Side-chain swaps in a minibinder against DnaJ

The target was the molecular chaperone DnaJ from an unclassified Pseudoxanthomonas.

Target sequence: MRRLALVAMLGLGISAAAFAQDIAESPDSDIGYASPEAALEALRNKPGVTLKEQNDWVVLNDRETLTLWSITTAQHPAHPTAVKRAVLEKDGGVYLDMQVKCGASKAVCDEVVRQFQQLNDGIRKSMGQ

Starting binder: MSELEKLLEKLGMEFALREVLKHPKEFRKRFKELAKEAEKTGDIKALVQKFFAYIIYIIFEAMEEEFEEEE

All structures and binding changes here were predicted by a computational model, and none was measured.

Design 1. The swaps were p.Glu9Lys + p.Met63Ile. Binder Glu9, in helix 1, had only grazed the target, while Met63, in helix 4, lay against target Ile123, Ser126 and Met127. The pair was expected to leave the complex about as strong as before, so the starting binder remained the incumbent. In a shifted pose, Lys9 made no lasting contact and Ile63 touched only target Ile123, suggesting that methionine's longer reach was dispensable.

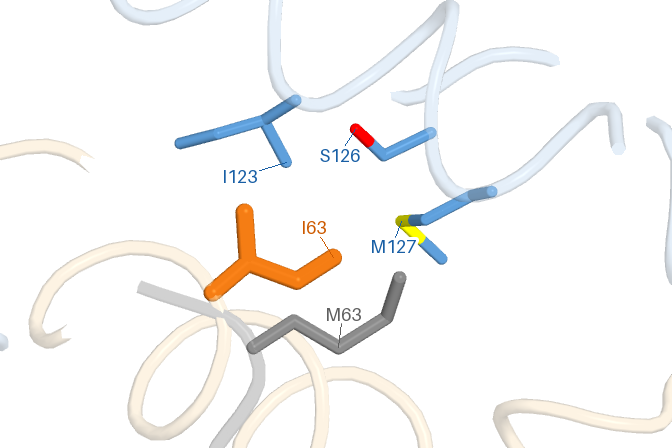
The p.Met63Ile swap beside target Ile123, Ser126 and Met127, with the old side chain gray, the new one orange and target residues blue. Here and below, any dashes link polar atoms that lie close in one sampled model; the discussion ignores those that don't recur across predictions.

Design 2. In helix 4, p.Tyr57Asn + p.Glu68Leu replaced a tyrosine that rested on target Arg63, Leu66, Thr67 and Val87, and a glutamate with no stable partner. The predicted effect was stronger binding, and this became the incumbent. The pose moved, and Asn57 hydrogen-bonded to target Asn61 while still touching Leu66. Binder Leu68 met target Gln54 and Trp57, and its backbone bonded to Asn55. A compact polar group and an added hydrophobic contact were both plausible contributors, but neither was tested alone.

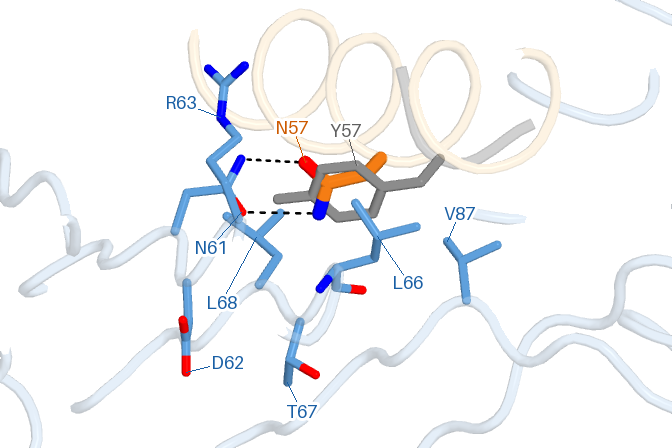
The p.Tyr57Asn swap with target Asn61, Arg63, Leu66 and Thr67.

Design 3. Both p.Gln49Glu + p.Phe60Tyr fell in helix 4. Gln49 had hydrogen-bonded to target Glu89 and the Gly93 backbone, and Phe60 had sat on target Val87, Leu96 and Ile123. The variant was computed to be roughly equivalent to the incumbent and was set aside. Glu49 lost those bonds and put a negative charge near target Glu89, while Tyr60 kept the ring's contacts and added target Asn120. The effects may have been small or may have cancelled.

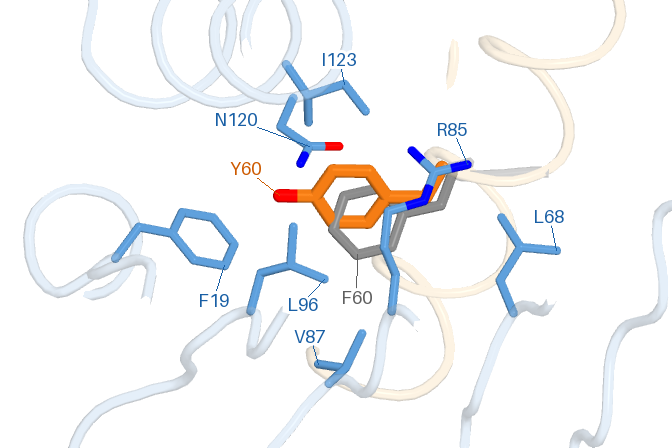
The p.Phe60Tyr swap with target Val87, Leu96, Asn120 and Ile123.

Design 4. The swaps p.Glu26Thr + p.Glu61Asp changed glutamates in helices 3 and 4 that each formed a salt bridge with target Arg63. Glu61 had also hydrogen-bonded to target Asn61. Against the target, the variant was predicted to perform worse than the incumbent and was dropped. Thr26 lost contact, whereas Asp61 kept its partners and gained a bridge to target Lys52. The missing charge at 26 was a plausible cause, though the shorter acid at 61 could not be excluded.

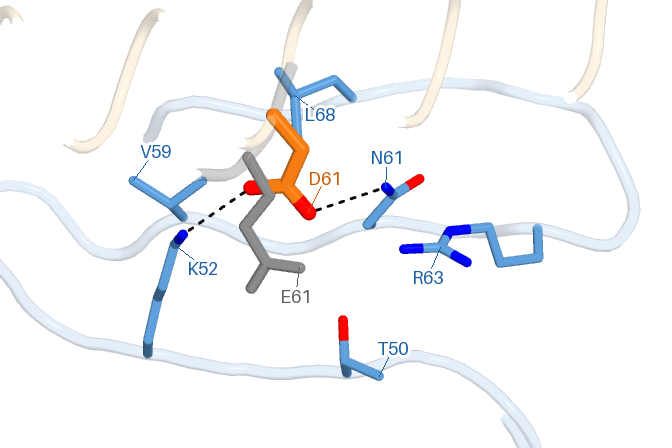
The p.Glu61Asp swap with target Lys52, Asn61 and Arg63.

Design 5. In helix 4, p.Ile58Val + p.Glu64Phe replaced an isoleucine touching target Arg63 and a glutamate that bonded to target Ser70 and Arg85 while lying against Val59, Phe116 and Leu119. The modelled interaction gained strength, and the variant became the incumbent. Val58 only brushed the arginine. Phe64 gave up the polar bonds and nestled among target Trp57, Val59, Ser70, Phe116 and Leu119. This largely hydrophobic patch probably suited a ring better than a charge, although the swaps were not separated.

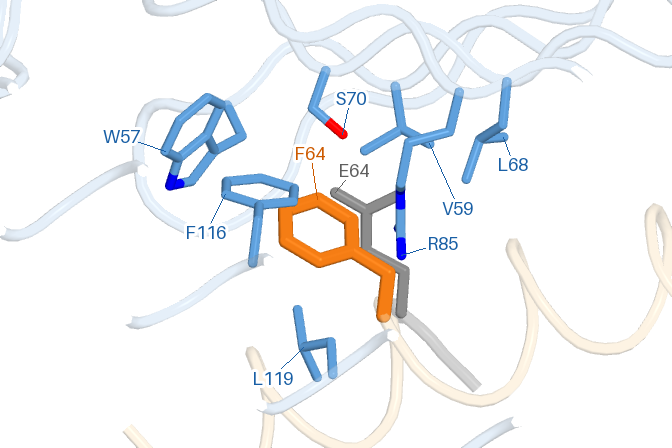
The p.Glu64Phe swap with target Trp57, Val59, Ser70, Arg85, Phe116 and Leu119.

Design 6. The swaps p.Gly12Ser + p.Gln49Leu altered a loop glycine that skimmed target Ser126 to Gly128, and the helix 4 glutamine bonded to target Glu89 and Gly93. They were expected to leave the strength of the complex essentially unchanged and were not kept. Ser12 hydrogen-bonded to target Ser126. Leu49 lost the glutamine's bonds but still lay against target Glu89, Gly92 and Val94. Together with design 3, this suggested that hydrogen bonding from position 49 was not essential.

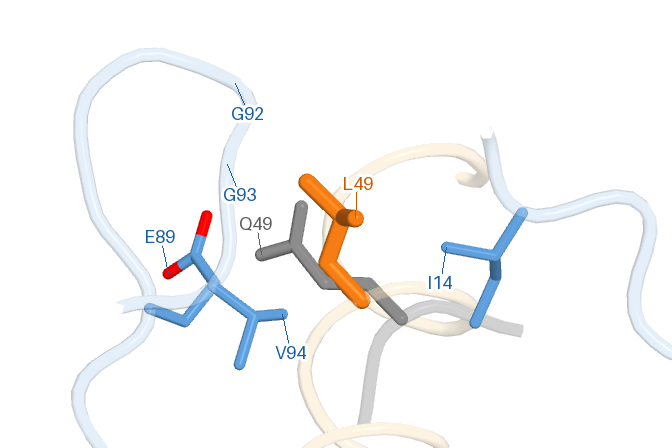
The p.Gln49Leu swap with target Glu89, Gly92, Gly93 and Val94.

Design 7. Both p.Met13Arg + p.Glu71Ser lay outside the helices. Loop residue Met13 had rested on target Met127, and the C-terminal Glu71 had loosely approached target Asn55 and Gln115. Predicted binding became neither stronger nor weaker, and the incumbent stayed. The pose shifted, and neither new side chain made more than glancing contact. Binder Ile56 now touched target Met127, perhaps making up for the lost methionine.

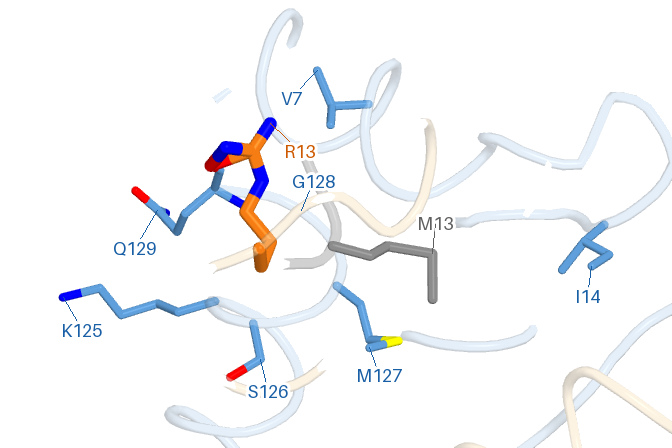
The p.Met13Arg swap with target Val7, Ser126 and Met127.

Design 8. On its own, p.Met13Val shortened the same loop residue that lay on target Met127. The computed comparison with the incumbent was about even, and the swap was not retained. Val13 only grazed target Ser126. Since both arginine and valine were tolerated, the methionine's contact probably contributed little.

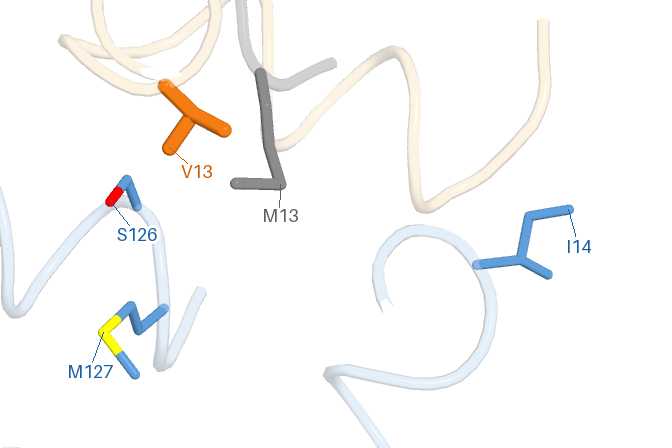
The p.Met13Val swap with target Ile14, Ser126 and Met127.

Design 9. Near the end of helix 4, p.Leu68Tyr replaced the leucine lying against target Gln54, Asn55 and Trp57. The variant was predicted to perform worse than the incumbent, so leucine stayed. Tyr68 kept the backbone bond to target Asn55 and hydrogen-bonded to Gln115, but no longer packed against Gln54 or Trp57. Binder Phe64 also lost target Leu119. The new polar bond apparently did not repay the lost packing.

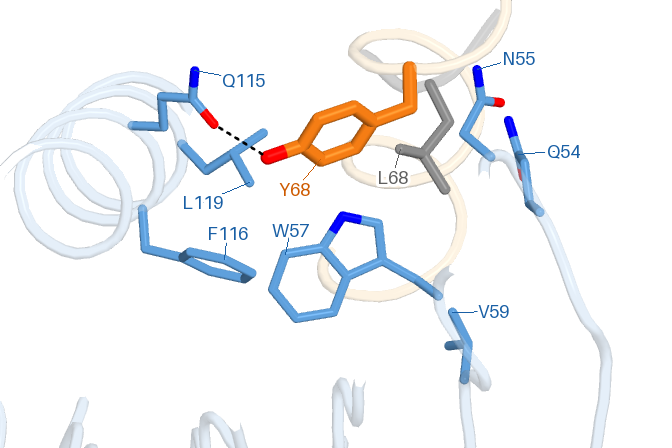
The p.Leu68Tyr swap with target Gln54, Asn55, Trp57 and Gln115.

Design 10. The swap p.Phe60Val removed a helix 4 ring that touched target Leu68, Arg85, Val87, Leu96 and Ile123. The modelled interaction gained strength over the incumbent, and Val60 was carried forward. Valine kept all those partners except Val87, so the contacts alone did not explain the gain. A smaller hydrophobic group may have fitted more easily between the target's strands and helix.

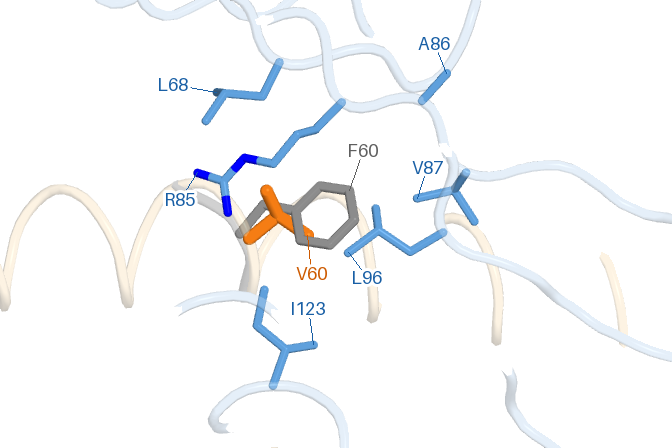
The p.Phe60Val swap with target Leu68, Arg85, Val87, Leu96 and Ile123.

Design 11. Late in helix 4, p.Phe67Tyr added a hydroxyl to a ring resting on target Leu119. It was expected to leave the complex about equally strong and was not adopted. Tyr67 kept the same contact and its hydroxyl found no target partner, so either ring seemed to serve.

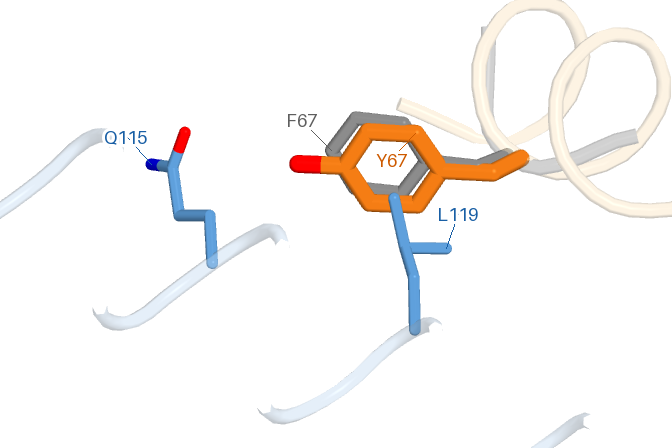
The p.Phe67Tyr swap with target Gln115 and Leu119.

Design 12. In helix 2, p.Phe15Tyr changed a ring that lay against target Ser126. The likely effect, as modelled, was neither stronger nor weaker binding, and the incumbent stood. Tyr15 touched the serine without hydrogen-bonding to it, which probably left the extra hydroxyl nothing to contribute.

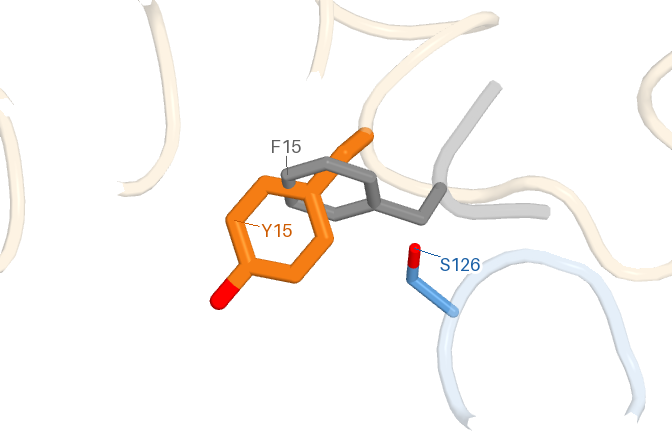
The p.Phe15Tyr swap with target Ser126.

Design 13. Early in helix 4, p.Lys45Arg replaced a lysine with no persistent target contact. The variant was computed to be about equivalent to the incumbent and was set aside. Arg45 merely brushed target Gly92. With no salt bridge to the target from either side chain, the choice of base probably mattered little.

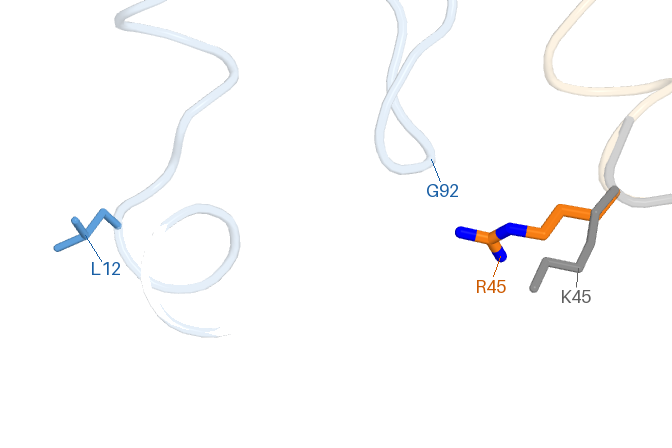
The p.Lys45Arg swap with target Leu12 and Gly92.

Design 14. In helix 1, p.Glu3Lys reversed the charge of a residue paired with target Arg3. The variant was predicted to perform on par with the incumbent, which was retained. Lys3 made no lasting contact, and binder Glu61 lost its bridge to target Arg63. Neither salt bridge appeared indispensable on this evidence.

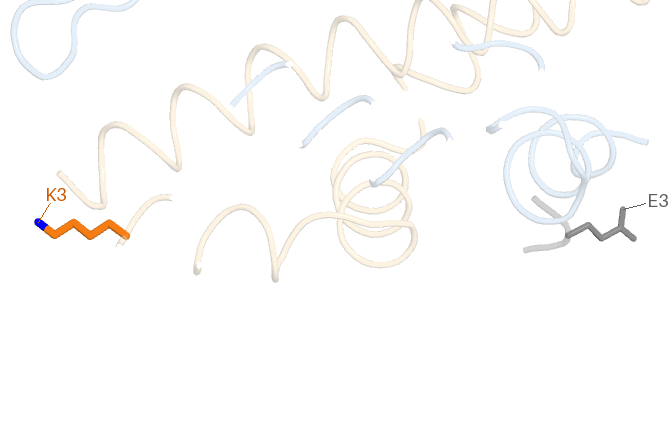
The p.Glu3Lys swap, with the old binder laid onto the new pose and no target residue close enough to draw.

Design 15. The swap p.Ile59Tyr enlarged a helix 4 residue that touched target Met127. The modelled interaction gained strength, making this the incumbent. In a shifted pose, Tyr59 lay against target Ile123 and Ser126 and hydrogen-bonded to the serine, while binder Phe15 took up contact with Met127. Tyrosine probably suited this stretch of target helix by offering a ring to the isoleucine and a hydroxyl to the serine.

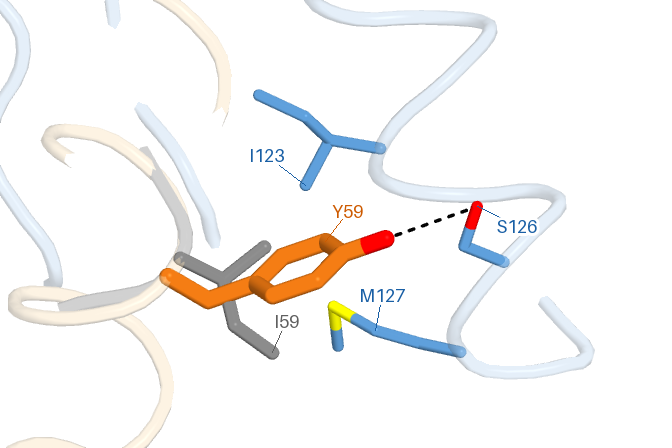
The p.Ile59Tyr swap with target Ile123, Ser126 and Met127.

Design 16. The swap p.Tyr59Val replaced the helix 4 tyrosine engaging target Ile123 and Ser126. It was expected to weaken the complex and was discarded. The pose moved again, and Val59 touched only target Met127, as isoleucine had. Binder Phe15 lost that methionine, and Glu26 lost its bridge to target Arg63. Both branched aliphatic residues thus trailed tyrosine, probably for want of its reach and hydrogen bond.

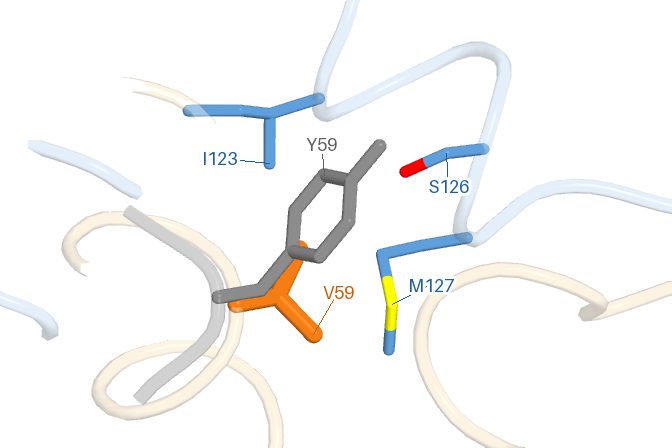
The p.Tyr59Val swap beside target Ile123, Ser126 and Met127, with the old binder laid onto the new pose.

The best overall was design 15, carrying p.Tyr57Asn + p.Ile58Val + p.Ile59Tyr + p.Phe60Val + p.Glu64Phe + p.Leu68 in place of Glu68. It was predicted to bind far better than the starting binder, with a confidently modelled interface.

Final binder: MSELEKLLEKLGMEFALREVLKHPKEFRKRFKELAKEAEKTGDIKALVQKFFAYIINVYVEAMFEEFLEEE

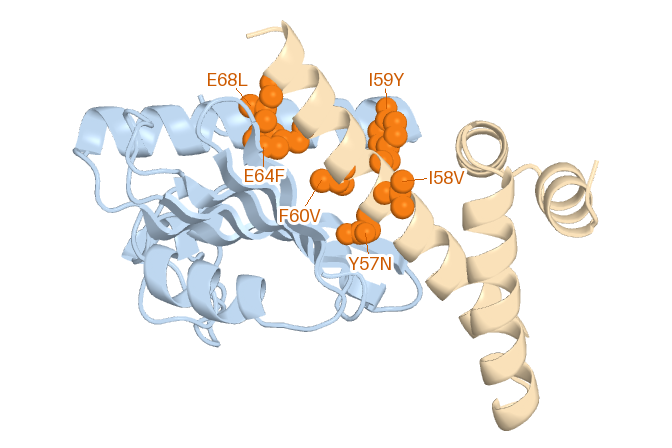
The whole final complex, with the target pale blue, the binder pale orange and side chains that differ from the start shown as orange spheres.

The predictions favored an interface carried by binder helix 4, with hydrophobic side chains sized to each site. Single swaps supported tyrosine at 59 for target Ile123 and Ser126, valine at 60 for target Leu68, Leu96 and Ile123, and leucine at 68 for target Gln54 and Trp57. Paired swaps pointed, less certainly, to phenylalanine at 64 among target Trp57, Val59, Phe116 and Leu119, and to asparagine at 57 beside target Asn61 and Arg63. Binder Phe52, Ala53 and Ile56 covered target Val94 but were never varied.

The predictions also favored keeping the binder's glutamates at 26 and 61 near target Arg63, although these were only tested together. The choices to avoid were isoleucine or valine at 59, phenylalanine in place of valine at 60, and tyrosine at 68. The swaps tried at binder positions 3, 13, 15, 45 and 67 made little predicted difference.